Target, an S8 family serine peptidase from Enterobacteriaceae: MKIITLFMIFFLTSCTTHNEQKTYENTERVIVTYSEGSKSIILADASRAGLPVVYEMNNMNIVVLSIPEKNVEQVIKRLESLDGVLGVQKDRKEVSLQ

Starting binder, a nanobody numbered sequentially along its chain: QVQLVESGGGLVQAGGSLRLSCAASGRTSSIFIMGWFRQAPGKERESVAAINPDTGKTHYADSVKGRFTISRDNSKNTVYLQMNSLKPEDTAVYYCAAWALRYDGDIPVKQYWGQGTQVTVSS

Modelled complex:
């Protein structure tokens, strides 16, 4: 009887829980506005830094990136220094306490 | 929401100068980029200049570099386009545009446009 072996095989296939922990990482979205023809510079930087692209909106020359919250200020300063970047804005909710 | 009003267009001889103004009103605190576009008869609308009003960083189309200067007056929520050494090919309707943060929805930016001001450069 191979019942014990089959149960252990199902135990080993539970590794999918490892991927779920990545969804709990605190991240901040930033809006990168670029000059005409400069999109590839931003995308290359994001790829090298492992920053997910959330949106690309070519008609407005913006790309939205996801950045680990602890690194966000350092990454904003780096992005602002790139050739062809007009600005970097945090994607923030309006504060209701106004 | 945001309203943009252009002014300062007109007729000018080649080699002359003109200054355009764009006054923003409404929810102006959400604006993070302002700029100028133009559309000549029979041509597509094209970017001319843009400014980040918080940092003062600017960008210019190659065709206007060295001749046009974009600037800001944050106390008036106004941007300016100083156009020097004007050429007949600068003849177009000039539009002010603004990029503003959206606080709701999937897309975090909304774009606003003025009605345009005519610039005509005679030879």
């Amino acid at each position: 009887m191979k019942i014990i072996t089959l149960f252990m095989i199902f135990f080993l296939t539970s590794c999918t829980t490892h991927n779920e922990q990545k969804t709990y990482e605190n991240t901040e979205r930033v809006i990168v506005t670029y000059s005409e023809g400069s999109k590839s510079i931003i995308l290359a930087d994001a790829s090298r830094a492992g920053l997910p692209v959330v949106y690309e909106m070519n008609n407005m020359n913006i790309v939205v990136l996801s950045i680990p919250e602890k690194n966000v200020e350092q990454v904003i300063k780096r992005l602002e220094s790139l050739d062809g970047v007009l600005g970097v804005q945090k994607d923030r909710k309006e504060v209701s306490l106004q | 929401q945001v309203q943009l009003v252009e002014s300062g267009g007109g007729l000018v001889q080649a080699g002359g100068s003109l200054r355009l103004s764009c006054a923003a009103s409404g929810r102006t605190s959400s604006i993070f980029i302002m700029g100028w576009f133009r559309q000549a008869p029979g041509k597509e609308r094209e970017s001319v200049a843009a400014i980040n009003p918080d940092t003062g960083k600017t960008h210019y189309a190659d065709s206007v570099k060295g001749r046009f200067t974009i600037s800001r007056d944050n106390s008036k929520n106004t941007v300016y386009l100083q156009m020097n050494s004007l050429k007949p090919e600068d003849t177009a309707v000039y539009y002010c545009a603004a990029w503003a943060l959206r606080y709701d929805g999937d897309i975090p930016v909304k774009q606003y446009w003025g009605q345009g001001t005519q610039v005509t450069v005679s030879s």

The site was a sheet face that included target I31, T33, Y55, I62 and L86, bordered by M57, M60 and the polar stretch from Q89 to R92. The binder's CDR1 lay over T33 and Q89, CDR2 lay near L86, and CDR3 covered the hydrophobic patch around I31. All structures and outcomes reflect a prediction model's view of the interface, not laboratory measurements. Each step was compared with the parent, the best design up to that point.

Modeling suggested that, upon mutation of N to D at position 52 and I to P at position 107, the binder lost much of its affinity. No reliable pose emerged. In the parent, N52 hydrogen-bonded to the backbone of target L86 and I107 rested on target M57. Aspartate cannot donate a hydrogen bond as asparagine can, which may have mattered.

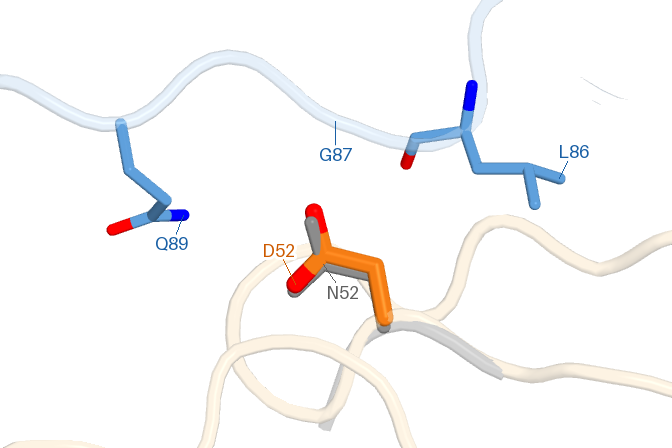
N to D at position 52 near target L86, G87 and Q89, overlaid on the parent's pose (old side chain gray, new orange, target blue). Dashes in these pictures mark polar contacts in a single prediction; the text goes by what most predictions agree on, which may be fewer bonds.

According to the model, Y to R at position 103, V to P at position 109 and Q to W at position 111 greatly diminished binding. The variant could not be placed with confidence. V109 had fitted against target I31, M60 and I62, and Q111 against M60, so proline or a bulky indole may have disrupted this patch.

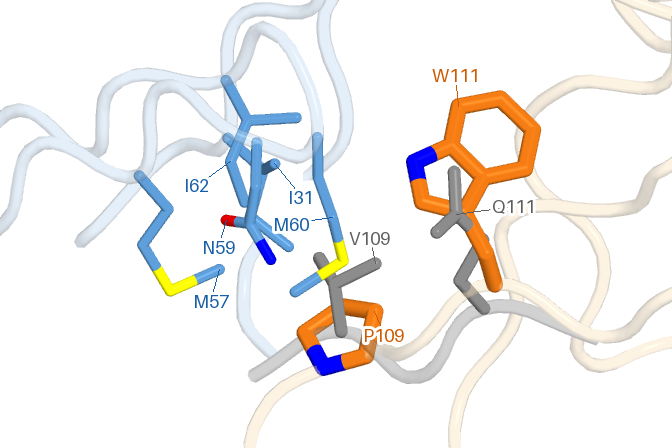
V to P at 109 and Q to W at 111 near target I31, M60 and I62, overlaid on the parent's pose.

Versus the parent, a variant with F to Y at position 32, Y to R at position 103 and D to E at position 104 was predicted to bind better. Y32 kept the ring's contact with target Q89 and added a hydrogen bond to target T33, a plausible source of the gain. R103 only grazed target R92, which tyrosine had lain against, position 104 still made no stable contact, and binder N52 lost its bond to target L86. All three mutations were carried forward.

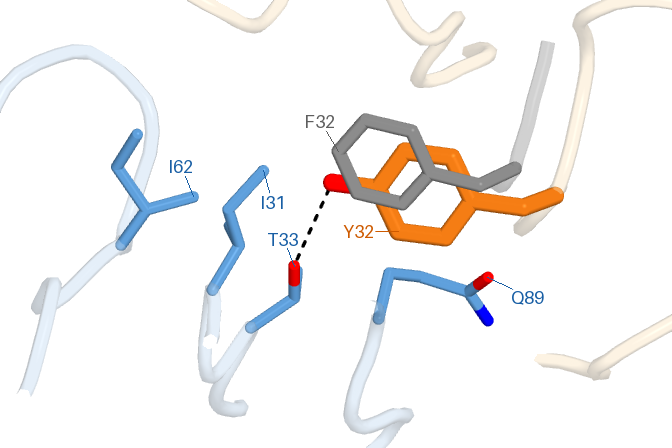
F to Y at position 32 near target T33 and Q89.

With I to T at position 33 and I to F at position 107, modeled affinity fell sharply, and no dependable pose was found. The isoleucines had covered target T33 and L86, and target M57, respectively. Threonine offers less hydrophobic surface and phenylalanine needs more room, so either could have been responsible.

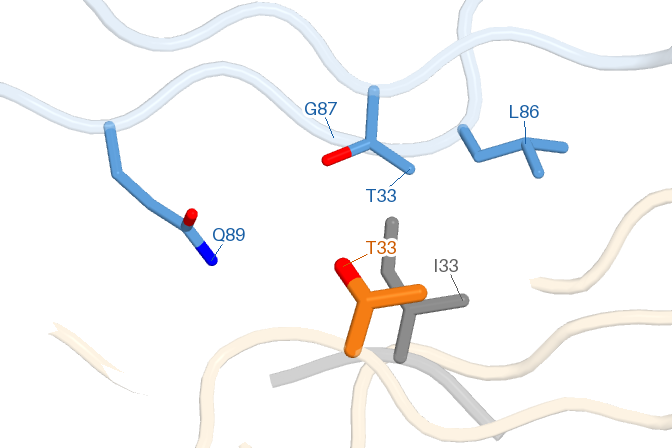
I to T at position 33 near target T33 and L86.

The model indicated that G to Y at position 105 and V to F at position 109 likely weakened binding. Y105 merely brushed target R92. F109 extended valine's contacts with target I31 and I62 to Y55, M57 and M60, but binder I107 lost its hold on M57. Despite new hydrogen bonds elsewhere, the larger ring may have crowded the loop.

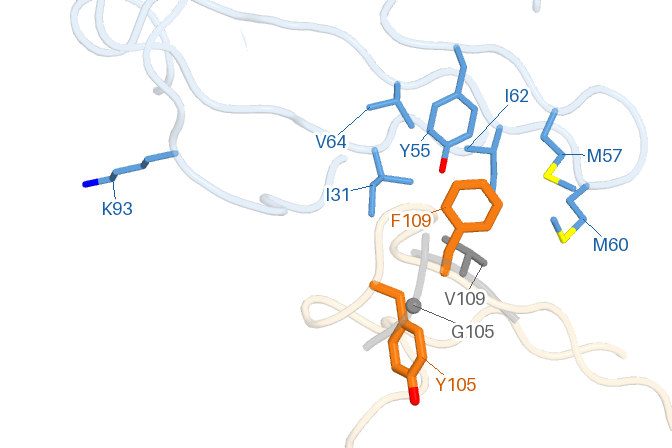
V to F at 109 and G to Y at 105, with target I31, Y55, M57, M60 and I62.

Relative to the parent, I to Y at position 33 with R to P at position 103 was predicted to bind far worse. The model gave no convincing complex. Tyrosine may have been too large for isoleucine's place against target T33 and L86. R103 had made little contact, but proline could have distorted CDR3.

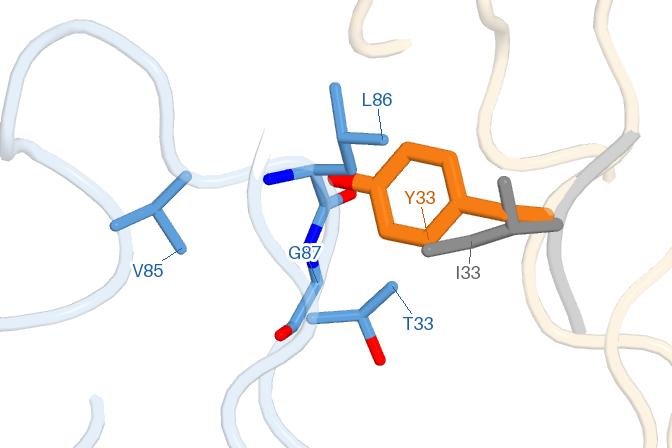
I to Y at position 33 near target T33 and L86, overlaid on the parent's pose.

After D to L at position 106 and V to L at position 109, computed affinity dropped steeply. The pose was again uncertain. D106 had only skimmed target Y55, while V109 sat on target I31 and I62. Leucine is longer than valine and branches farther from the backbone, so hydrophobicity alone may not have ensured a fit.

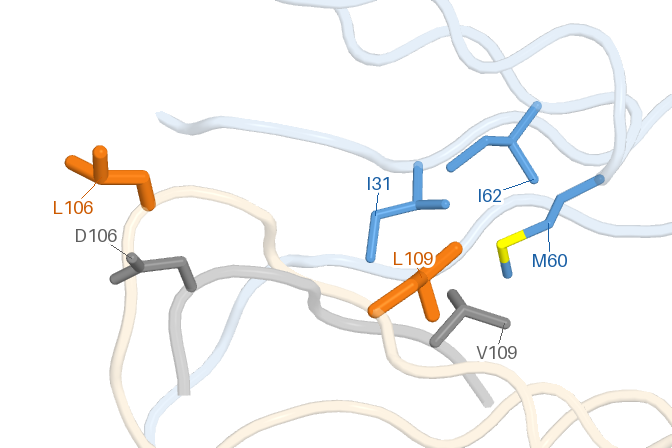
V to L at 109 and D to L at 106, with target I31, M60 and I62.

From the model's results, R to A at position 102 and I to P at position 107 likely enhanced binding. Neither residue at 102 made steady contact, whereas P107 kept target M57 and added Y55. Binder D106 gained a salt bridge to target R29, though it also approached the like-charged D91, and binder N52 recovered its backbone bond. Proline may have stiffened the loop in a useful shape, which cast suspicion on aspartate at 52 in the first step. Both mutations were kept.

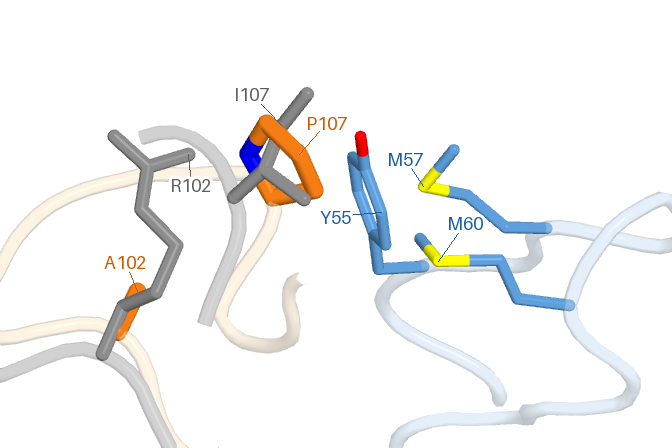
I to P at 107 and R to A at 102, with target Y55, M57 and M60.

Compared with this parent, I to V at position 33 with D to Q at position 106 was expected to bind worse. The shorter valine still reached target L86 but not T33. D106 had formed salt bridges with target R29 and R92 and leaned on Y55, while neutral glutamine made no lasting contact. Loss of the charge pairing was a likely contributor.

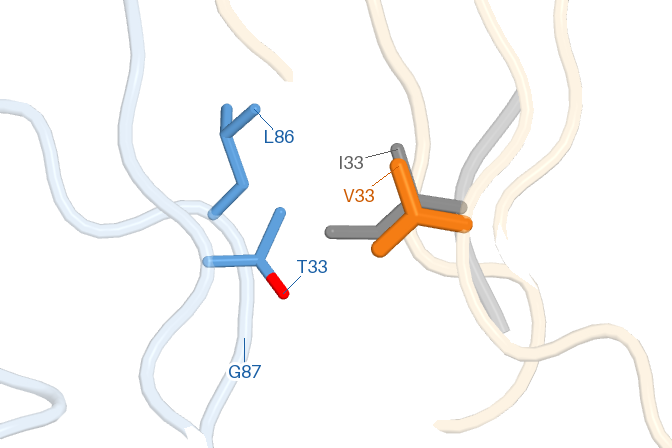
I to V at position 33 near target T33 and L86.

Modeling suggested that L to M at position 101 and P to F at position 108 cost the binder much of its affinity. M101 added target I31 and D91 to leucine's contact with Q89. F108 kept I31 and Y55 and exchanged I62 for R29, V64 and D91. However, the pose shifted and binder D106 lost its salt bridges, suggesting that the added bulk displaced the loop.

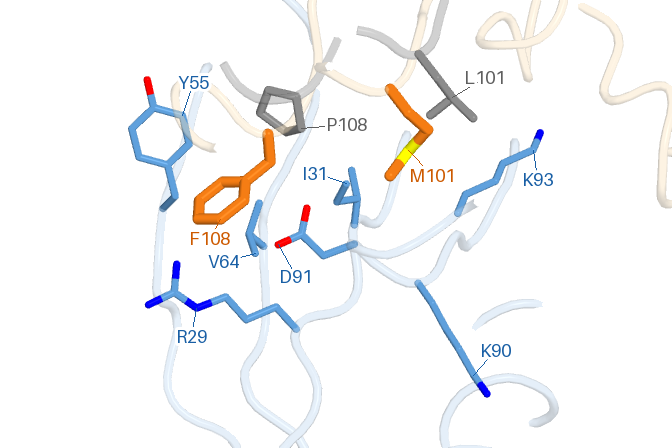
P to F at 108 and L to M at 101, with target R29, I31, Y55, V64 and D91.

In the model, N to M at position 52, H to M at position 59 and P to W at position 108 severely reduced binding. No credible pose remained. The methionines could not reproduce the hydrogen bonds from N52 to the target L86 backbone and from H59 to target S35. Tryptophan was probably also too large for proline's seat on target I31, Y55 and I62.

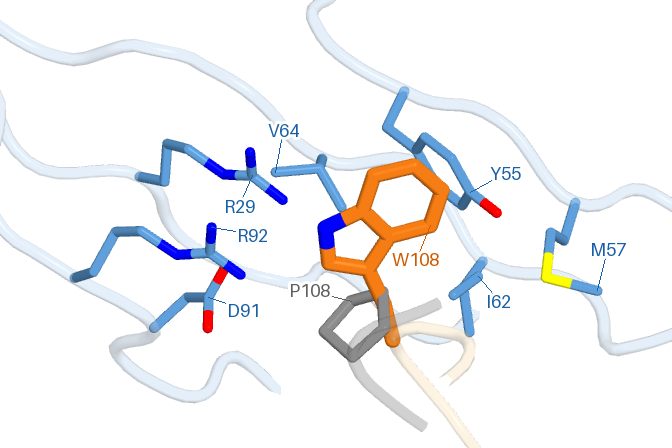
P to W at position 108 near target Y55, I62 and V64, overlaid on the parent's pose.

Against the parent, S to D at position 29, Y to F at position 32 and Q to L at position 111 were predicted to bind about equally well. Binder position 29 stayed off the interface, and L111 lay on target M60 as glutamine had. F32 gave up the bond to target T33 but touched I31 as well as Q89, so the hydroxyl appeared dispensable here. The parent was retained.

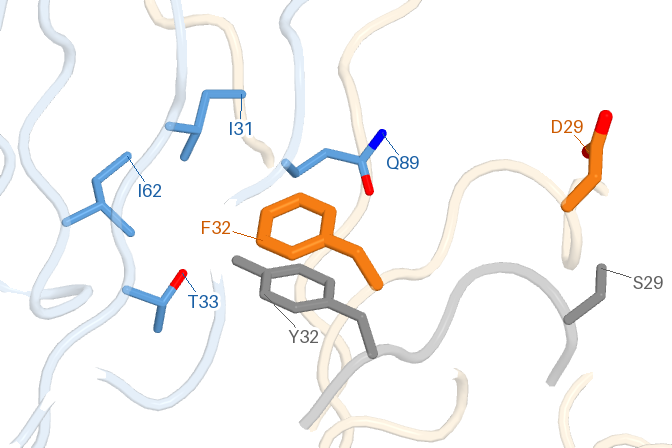
Y to F at 32 and S to D at 29, with target I31, T33 and Q89.

Upon mutation of K to M at position 57 and P to T at position 108, the binder was computed to lose substantial affinity. K57 had hydrogen-bonded to the backbone of target E80, L82 and V85, an arrangement suited to lysine's amine. The variant adopted a different pose, with its M57 on target T33 and L86 and its T108 scarcely reaching target R29. Both anchors had gone, so their effects could not be separated.

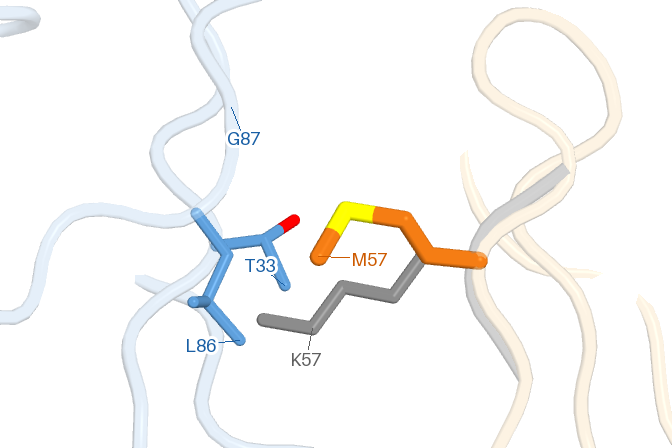
K to M at position 57 near target T33 and L86, with the parent overlaid on the variant's pose.

The model indicated that W to K at position 99 and G to S at position 105 likely strengthened binding. K99 preserved tryptophan's contact with target T33 and hydrogen bond to the M60 backbone, and also lay against M60. S105, like glycine, bonded to target R92 through its backbone. Binder R103 and E104 now engaged target D91, and P107 reached target M60, although binder I33 left target T33. The slimmer lysine may have let CDR3 settle more closely. Both mutations were carried forward.

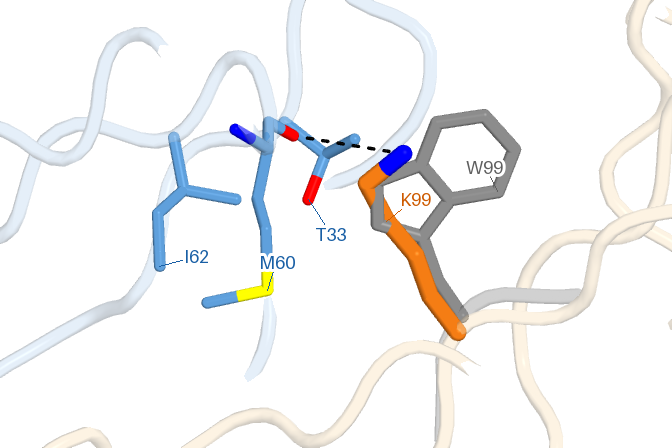
W to K at position 99 near target T33, M60 and I62.

Versus the new parent, T to S at position 58 with K to R at position 99 was predicted to bind much worse. Position 58 remained at the fringe of target L86. R99 held on to target M60 but lost T33, while binder R103 and E104 left target D91 and the D106 salt bridge to target R92 broke. Positive charge at 99 thus seemed insufficient, with shape perhaps mattering more.

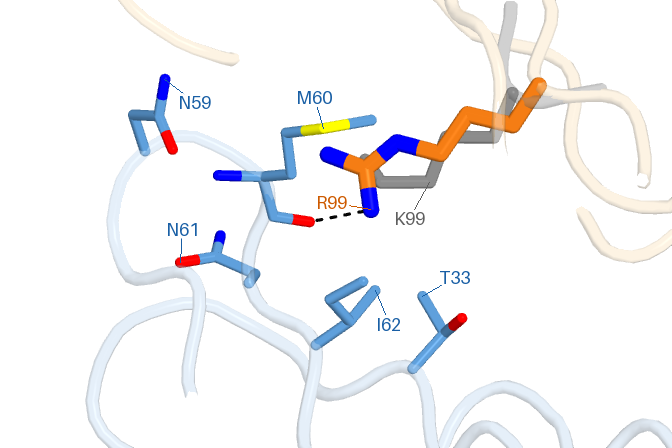
K to R at position 99 near target T33, M60 and I62.

With Y to I at position 32 and S to F at position 105, modeled affinity stayed about the same. I32 kept target Q89 without the bond to T33. F105 maintained the bond to target R92, which used the binder's backbone rather than its side chain. Gains and losses elsewhere apparently balanced, and the parent stood.

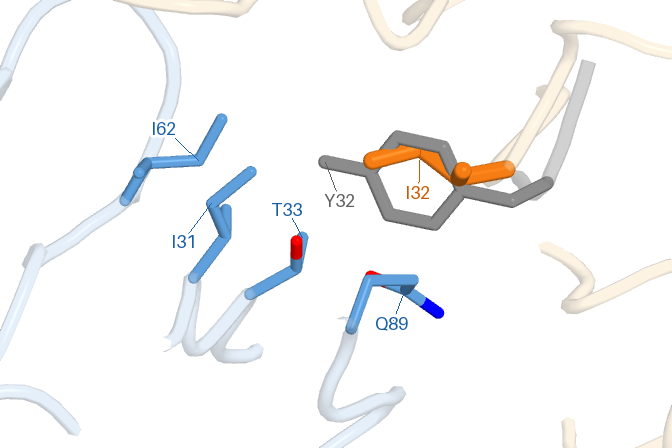
Y to I at position 32 near target T33 and Q89.

According to the model, A to Y at position 102 and V to K at position 109 strongly impaired binding. No pose could be trusted. A102 had been marginal to target D91, but V109 sat among target I31, M60 and I62, where burying a charge would probably be costly.

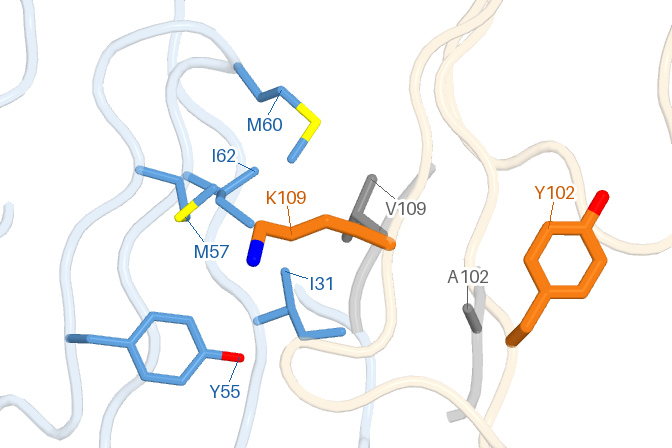
V to K at 109 and A to Y at 102, with target I31, M60 and I62, overlaid on the parent's pose.

Relative to the parent, N to T at position 52 with D to L at position 106 was expected to bind worse. T52 preserved the bond to the target L86 backbone. L106 rested on target Y55 but lost aspartate's hydrogen bond to it and the salt bridge to R92, making this mutation the likelier cause.

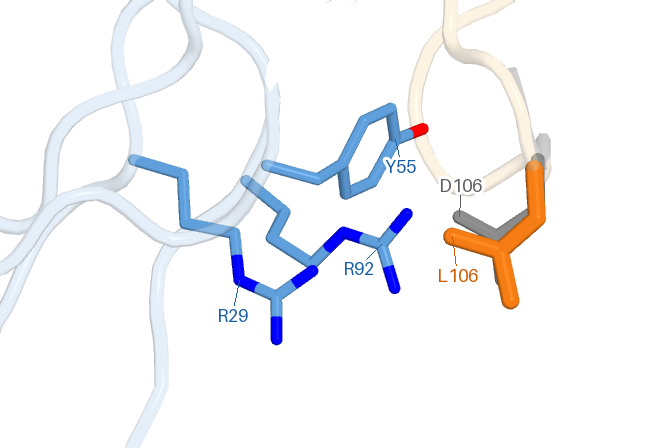
D to L at position 106 near target R29, Y55 and R92.

Modeling suggested that, upon T to S at position 58 and E to D at position 104, the binder retained its affinity. S58 stayed peripheral. D104 only grazed target D91 and R92, which E104 had engaged, at little apparent cost. Tolerance of S58 pointed to arginine at 99 as the source of the earlier loss. The parent was kept.

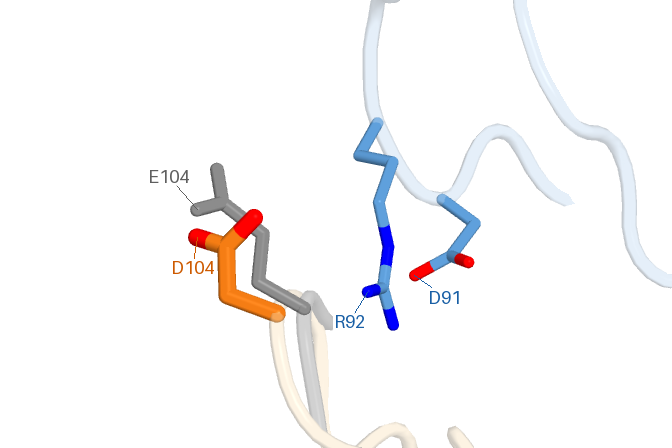
E to D at position 104 near target D91 and R92.

The best design carried Y32, K99, A102, R103, E104, S105 and P107. It had a confidently modeled interface and was predicted to bind far better than the starting nanobody.

Final sequence: QVQLVESGGGLVQAGGSLRLSCAASGRTSSIYIMGWFRQAPGKERESVAAINPDTGKTHYADSVKGRFTISRDNSKNTVYLQMNSLKPEDTAVYYCAAKALARESDPPVKQYWGQGTQVTVSS

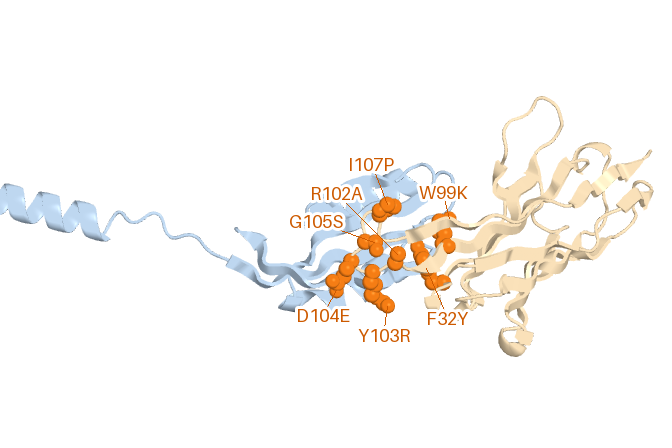
The final complex, with the target pale blue, the binder pale orange and side chains differing from the start as orange spheres.

Overall, the predictions favored compact hydrophobic residues, binder P107, P108 and V109, on the patch formed by target I31, Y55, M57, M60 and I62, with binder I33 against target L86. Around this core they favored specific polar partners: a hydrogen-bond donor at 52 for the target L86 backbone, lysine at 57 for the E80 and V85 backbone, lysine at 99 for the M60 backbone, and aspartate at 106 for Y55 and R92. Binder positions 32, 58, 104, 105 and 111 tolerated some variation. The predictions argued against larger residues at 108 or 109, a charge at 109, resizing I33, arginine at 99 and neutralizing K57 or D106, even where a mutation added contacts. Because mutations were always combined, these preferences remained inferences.